Client: The target is a proteinase inhibitor from Acorus calamus: MVDCGGKLEWPELVGVKVDVATLIIERENPHVKAAWIPCGRFRFPECCCNRVYLEFSADSTVCKIPRVG

The starting antibody Fv, numbered sequentially along each chain, is: VH: QVQLVQSGAEVKKPGSSVKVSCKASGYTSSNYWIHWVRQAPGQGLEWMGVIILNIGEPDYNQRFKGRVTITADESTSTAYMELSSLRSEDTAVYYCAREDVLDTKMAYWGQGTLVTVSS VL: DIVMTQTPLSLSVTPGQPASISCRSSRSLLNSNGVTYLHWYLQKPGQSPQLLIYKVSNRLIGVPDRFSGSGSGTDFTLKISRVEAEDVGVYYCSQITEYPITFGQGTKLEIK

Co-folded model of the target and the binder:
């Protein structure tokens, strides 16, 4: 597991629209970019300090706690 | 207005490498993925891998066993696929395709790049 | 890998008559989020593949309503209610439920 700087988790964003969550995440940790993926779809393995997966439900709301990696 | 434009056809010798480019134009979406799919003459479609353009992270079909490298340059909206240790069986048309992740569909395809591997 | 099997592999149809293509997957394409990731493409002679139907039954904008998709789980069908000359080409089903993304073998549609 790689130690990453800054804020690493956003539990408060579960249920938030994915486009709004993207703005918040990238503002609060300017070293990351959000990547959107449907809930339950295959994800790339944990790897990187510059990436946060935003998993979203059919209504475009975040379904799992966003985490760096 | 959205187009994927690929680099031109190439003729290669066995054992060499090829790098195909795929430039997206007329599109401003924040989150999309670029897939690479190839088609040997008279054959079906074979998925090679994908890259998330805005973060540059690829994933690969294990069938290619480290011979494929997919990269991206977000500043030019261009993805690249490099296939090494070419064999005659790699002769194919190579397509890039764009997945708009929110809709989970691949509606935009490049024109294809013919790569011919012959001695 | 999920294996996608199409039948028939070749189809010759009189203009104005219906056509039906079957696609079967080796595992269910129903994702845990309730969505089935099954798509249909047409590759016309000399062209790139073009998306017709996504997520089983959704027609892409610009696709004629004579095309329809149906099915669930492992069994899916593409129907053309009245075949036209412009429908000639190879039809592929595809899944993006899991990697590697896989395609059916293709069904070649011809006019007789």
């Amino acid at each position: 597991m790689v130690d990453c700087g800054g804020k690493l988790e956003w539990p408060e964003l579960v249920g938030v629209k994915v486009d709004v969550a993207t703005l918040i995440i990238e503002r609060e940790n300017p070293h990351v970019k959000a990547a959107w993926i449907p809930c339950g779809r295959f994800r790339f393995p944990e790897c990187c300090c510059n990436r946060v997966y935003l998993e979203f439900s059919a209504d475009s709301t975040v379904c799992k706690i966003p985490r760096v990696g | 207005q959205v187009q994927l434009v690929q680099s031109g056809a190439e003729v290669k010798k066995p054992g060499s490498s090829v790098k195909v480019s795929c430039k997206a134009s007329g599109y401003t979406s924040s989150n999309y993925w670029i897939h690479w799919v190839r088609q040997a003459p008279g054959q079906g479609l074979e998925w090679m891998g994908v890259i998330i353009l805005n973060i540059g992270e690829p994933d690969y079909n294990q069938r290619f066993k480290g011979r494929v490298t997919i990269t991206a340059d977000e500043s030019t909206s261009t993805a690249y696929m490099e296939l090494s240790s070419l064999r005659s069986e790699d002769t194919a048309v190579y397509y890039c395709a764009r997945e708009d992740v929110l809709d989970t569909k691949m509606a935009y395809w490049g024109q294809g790049t013919l790569v011919t591997v012959s001695s | 890998d999920i294996v996608m099997t199409q039948t028939p592999l070749s189809l010759s149809v009189t203009p104005g008559q219906p056509a039906s293509i079957s696609c079967r997957s080796s595992r269910s394409l129903l994702n845990s989020n309730g969505v089935t990731y099954l798509h249909w493409y047409l590759q016309k002679p000399g062209q790139s593949p073009q998306l017709l139907i996504y997520k089983v039954s959704n027609r892409l904008i610009g696709v004629p309503d004579r095309f329809s998709g149906s099915g669930s789980g492992t069994d899916f069908t593409l129907k053309i209610s009245r075949v036209e000359a412009e429908d000639v080409g190879v039809y592929y089903c595809s899944q993006i439920t899991e990697y590697p993304i896989t395609f059916g073998q293709g069904t070649k549609l011809e006019i007789k």

Consultant: Every complex here is a computed model, and every binding outcome is a prediction rather than a measurement.

Client: How does a candidate with heavy Ser30 to Asp, Asn54 to Leu and Asp59 to Arg rank against the starting design?

Consultant: About level in predicted binding, so the start remains the parent, the design we build on. Heavy Arg59 keeps the contact with target Phe44 and adds Phe42, heavy Leu54 rests more fully against target Lys33, and heavy 30 stays unengaged. The added contact brings no evident benefit.

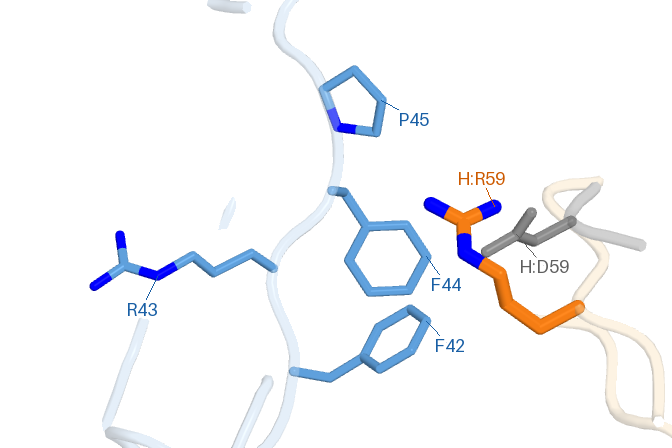
Heavy Asp59 to Arg near target Phe42 and Phe44, with the old side chain gray, the new one orange and target residues blue. Here and below, any dashes link polar atoms that lie close in one sampled model; the text goes by what most predictions agree on, which may be fewer bonds.

Client: Is heavy Leu102 to Ile and Thr104 to Leu, with light Asn33 to Pro, better, worse or the same?

Consultant: Worse, by prediction. In the parent, heavy Leu102 lies against target Trp36 and Phe56, heavy Thr104 grazes the target, and light Asn33 hydrogen-bonds to the backbone of target Cys39. Proline cannot supply that bond, but the candidate has no reliable pose, so the cause is uncertain.

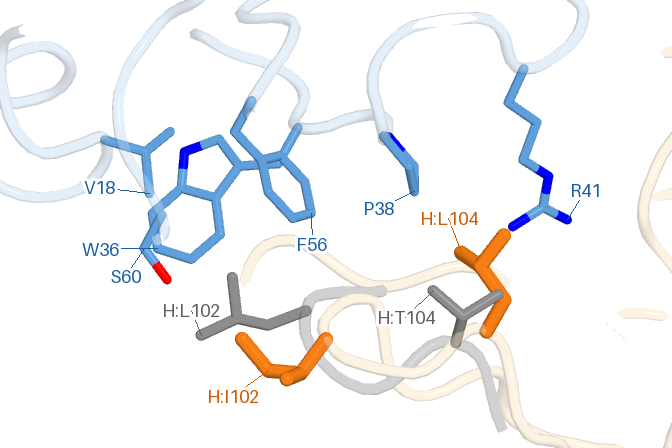
Heavy Leu102 to Ile and Thr104 to Leu, overlaid on the parent's pose, with target Trp36, Pro38, Arg41 and Phe56.

Client: Tell me whether heavy Asn31 to Val, Glu57 to Trp and Val101 to Ile gain or lose affinity.

Consultant: Together they lose predicted affinity. The parent's heavy Asn31 bonds to the backbone of target Trp36, heavy Glu57 meets target Phe44, and heavy Val101 meets target Trp36 and Phe56. A lost bond or excess bulk could be responsible, but the model cannot place this candidate confidently.

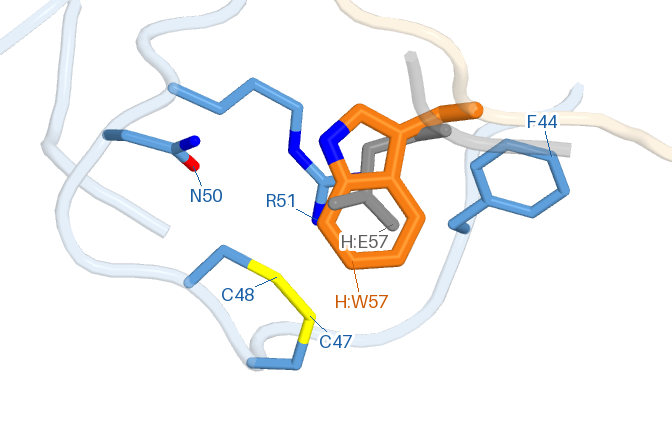
Heavy Glu57 to Trp near target Phe44 and Arg51.

Client: Is heavy Glu99 to Asp with Thr104 to Ile an improvement?

Consultant: No, it is predicted to be on par, and the parent stays. In CDR-H3, the shorter Asp99 loses the salt bridge to target Arg41, while Ile104 settles against target Pro38. Light Ile96 also gains a backbone hydrogen bond to target Arg41, so gains may offset the loss.

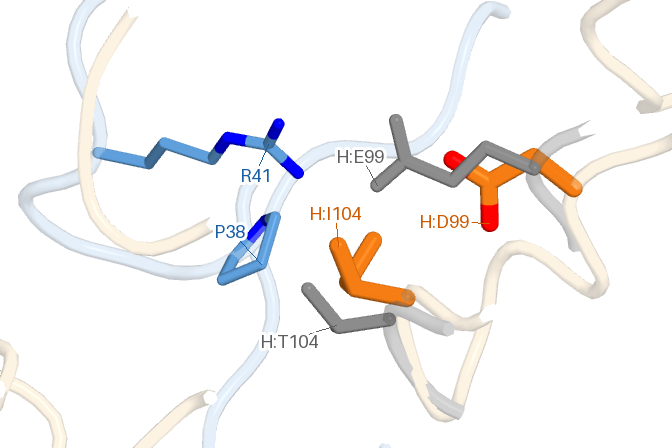
Heavy Glu99 to Asp and Thr104 to Ile with target Pro38 and Arg41.

Client: Good or bad for binding: heavy Ile52 to Tyr with light Tyr99 to Phe?

Consultant: Neither, by prediction, so both are set aside. Heavy 52 still touches target Phe44, and light 99 target Phe42. Without its hydroxyl, light 99 loses a hydrogen bond to target Arg41, though light Ile96 gains one. Heavy Glu74 also loses its salt bridge to target Lys33.

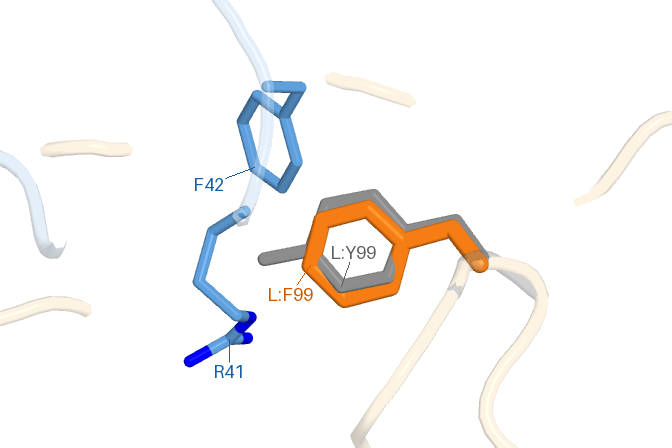
Light Tyr99 to Phe beside target Arg41 and Phe42, with the parent overlaid on the new pose.

Client: Does heavy Glu57 to Asp with Pro58 to Thr leave affinity intact?

Consultant: Predicted affinity actually increases, making this the parent. In CDR-H2, Asp57 keeps the contact with target Phe44 and adds a salt bridge to Arg51 and a hydrogen bond to Tyr53, which heavy Ile55 now touches too. The shorter acid seems better placed, although heavy Thr58, still at the fringe, may help by reshaping the loop.

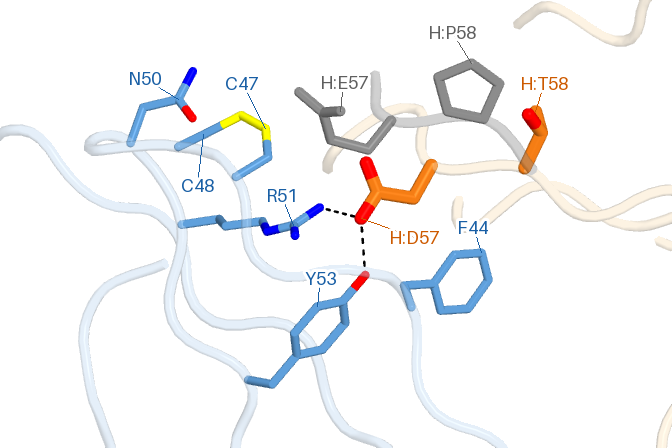
Heavy Glu57 to Asp and Pro58 to Thr with target Phe44, Arg51 and Tyr53.

Client: Where does light Ser32 to Thr rank against that parent?

Consultant: Level in modelled binding, and it is not kept. This CDR-L1 serine only brushes target Gly40. Threonine brushes Cys39 as well, but its extra methyl apparently finds little to hold.

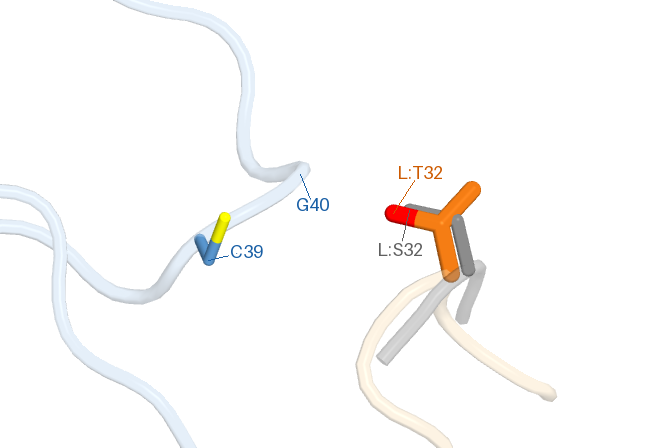
Light Ser32 to Thr near target Cys39 and Gly40.

Client: Is heavy Asp57 to Leu with light Val35 to Phe better, worse or the same?

Consultant: Worse, as computed. Leucine cannot reproduce the aspartate's bonds to target Arg51 and Tyr53, a plausible cost. However, light 35, previously skimming target Ala58, also grows much bulkier, and there is no dependable pose to settle the matter.

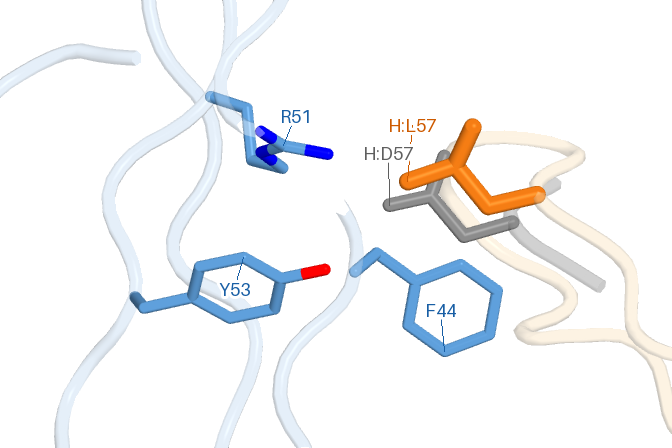
Heavy Asp57 to Leu with target Phe44, Arg51 and Tyr53.

Client: Does heavy Trp33 to Tyr gain or lose affinity?

Consultant: It gains predicted affinity and becomes the parent. The CDR-H1 tryptophan lies against target Ile37, Arg41, Phe42 and Phe44, whereas tyrosine hydrogen-bonds to the backbone of target Trp36. This lone mutation earns the credit, and suggests that a well-placed hydroxyl outweighs a larger ring here.

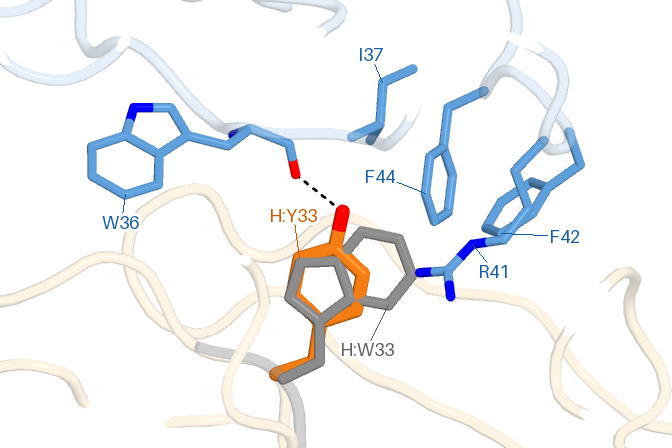
Heavy Trp33 to Tyr among target Trp36, Ile37, Arg41, Phe42 and Phe44.

Client: Is light Thr97 to Leu an improvement?

Consultant: No, predicted binding is on par, so the parent stands. Either side chain at this CDR-L3 position scarcely reaches target Arg41, and light Val35 loses a contact with target Ala58.

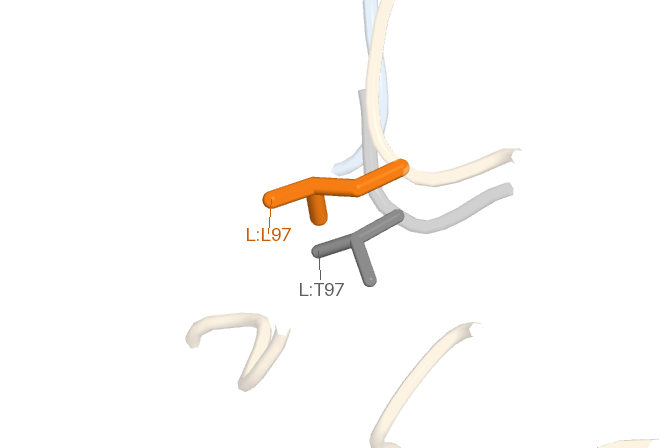
Light Thr97 to Leu, with no target residue close enough to draw.

Client: Good or bad: heavy Asn31 to His and Asp59 to Val, with light Ile101 to Val?

Consultant: Good for predicted binding, and all three carry forward. Heavy His31 stays against target Trp36 but gives up backbone bonds to it and Ala34. Heavy Val59 touches target Phe42 as well as Phe44, and may suit those rings better than an acid does. Light 101 makes no lasting contact, while light Asn33 gains a bond to target Cys39. No single mutation can be credited.

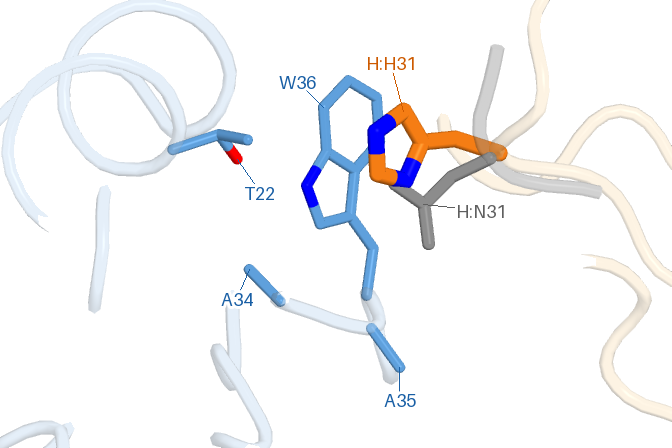
Heavy Asn31 to His near target Ala34, Ala35 and Trp36.

Client: Does light Thr97 to Leu with Tyr99 to Ala leave affinity intact?

Consultant: Computed affinity actually rises, giving a new parent. Light Leu97 now rests on target Arg41 and forms a backbone-to-backbone hydrogen bond with Phe42. Light Ala99 loses the bond to target Arg41 but still touches Phe42. Since leucine alone makes no difference in the earlier parent, removing the bulky tyrosine may let the loop settle closer.

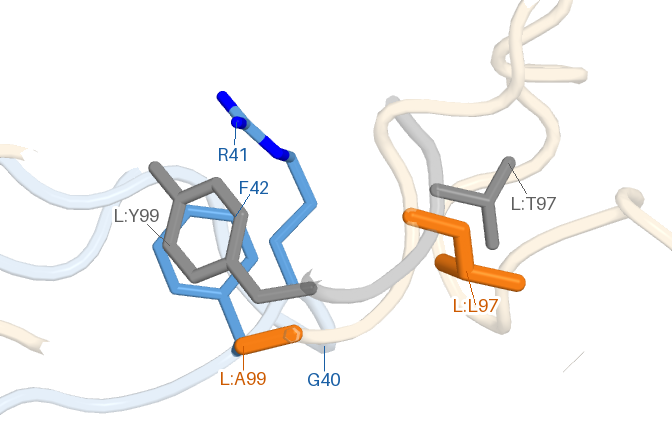
Light Thr97 to Leu and Tyr99 to Ala with target Gly40, Arg41 and Phe42.

Client: How does a candidate with heavy Ile55 to Thr, Val59 to Asp and Val101 to Pro rank?

Consultant: Below the parent in predicted binding. Heavy Thr55 keeps target Lys33 and Ala35 but loses Arg51 and Tyr53, and heavy Pro101 keeps target Trp36 but loses Pro38 and Phe56. Heavy 59 still meets target Phe44, while heavy Asp57 loses its bond to target Tyr53. Thinner hydrophobic coverage probably contributes.

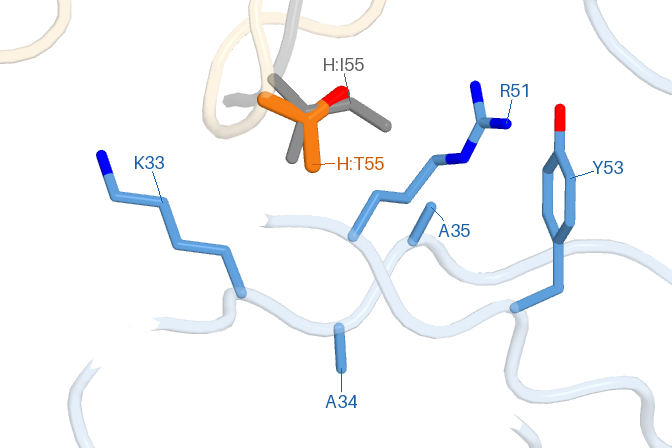
Heavy Ile55 to Thr with target Lys33, Ala35, Arg51 and Tyr53.

Client: Better, worse or the same: heavy Leu102 to Met with light Leu97 to Glu?

Consultant: Worse, in the prediction. Heavy Met102 still meets target Trp36 and Phe56. Light Glu97 keeps the backbone bond to target Phe42 but no longer rests on Arg41, and forms no salt bridge despite their opposite charges. Light Asn31 also loses its bond to target Cys39. These losses may matter, though methionine could share the blame.

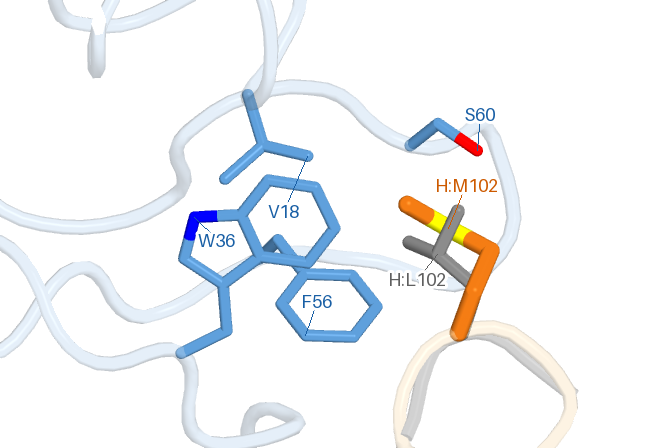
Heavy Leu102 to Met near target Trp36 and Phe56.

Client: Tell me whether heavy Tyr33 to Phe, with light Asn31 to Asp and Ile96 to Pro, gains or loses affinity.

Consultant: It loses a great deal of predicted affinity. Heavy Phe33 touches target Phe42 but lacks the hydroxyl to bond with Trp36. Light Asp31 loses the bond to target Cys39 and the contact with Gly40. Light Pro96 keeps its backbone bond to target Arg41, but light Leu97 slips off that residue. Losing bonds to the target's backbone is a likely cause.

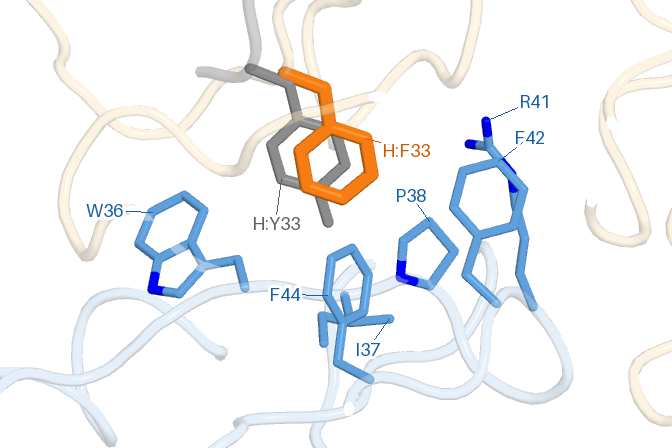
Heavy Tyr33 to Phe with target Trp36, Phe42 and Phe44.

Client: Which design is best overall?

Consultant: The one combining heavy His31, Tyr33, Asp57, Thr58 and Val59 with light Leu97, Ala99 and Val101. It is predicted to bind far better than the start, with a confidently modelled interface: VH: QVQLVQSGAEVKKPGSSVKVSCKASGYTSSHYYIHWVRQAPGQGLEWMGVIILNIGDTVYNQRFKGRVTITADESTSTAYMELSSLRSEDTAVYYCAREDVLDTKMAYWGQGTLVTVSS VL: DIVMTQTPLSLSVTPGQPASISCRSSRSLLNSNGVTYLHWYLQKPGQSPQLLIYKVSNRLIGVPDRFSGSGSGTDFTLKISRVEAEDVGVYYCSQILEAPVTFGQGTKLEIK

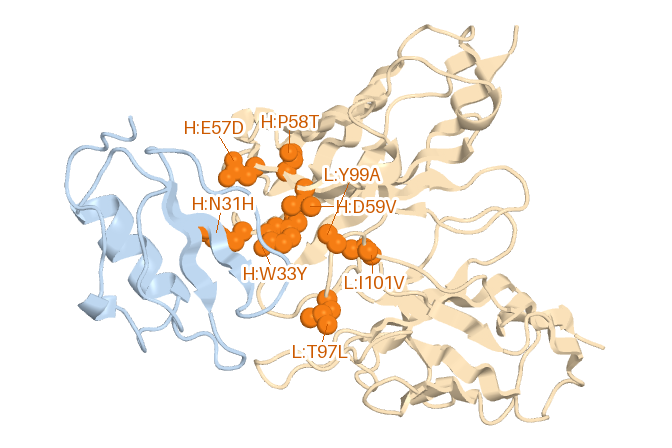
The final complex, with the target pale blue, the binder pale orange and side chains that differ from the start as orange spheres.

Client: What does this target want from a binder?

Consultant: The predictions favor hydrogen bonds to its backbone: heavy Tyr33 to target Trp36, light Asn31 and Asn33 to target Cys39, and the main chain of light Leu97 to target Phe42. They also favor a short acid at heavy 57, facing target Arg51 and Tyr53. Heavy Glu74 and Glu99 add salt bridges, though candidates lacking either bridge hold level.

Around these bonds, they favor aliphatic side chains: heavy Val101 and Leu102 on target Trp36 and Phe56, heavy Ile55 on target Ala35 and Tyr53, and heavy Val50, Ile52 and Val59 on target Phe44. Light Leu97 suits target Arg41 when paired with a small residue at light 99.

Avoid removing the hydroxyl at heavy 33, making heavy 57 hydrophobic, trimming the contacts of heavy 55 and 101, or placing acids at light 31 and 97. Each warning is an inference from candidates carrying several mutations.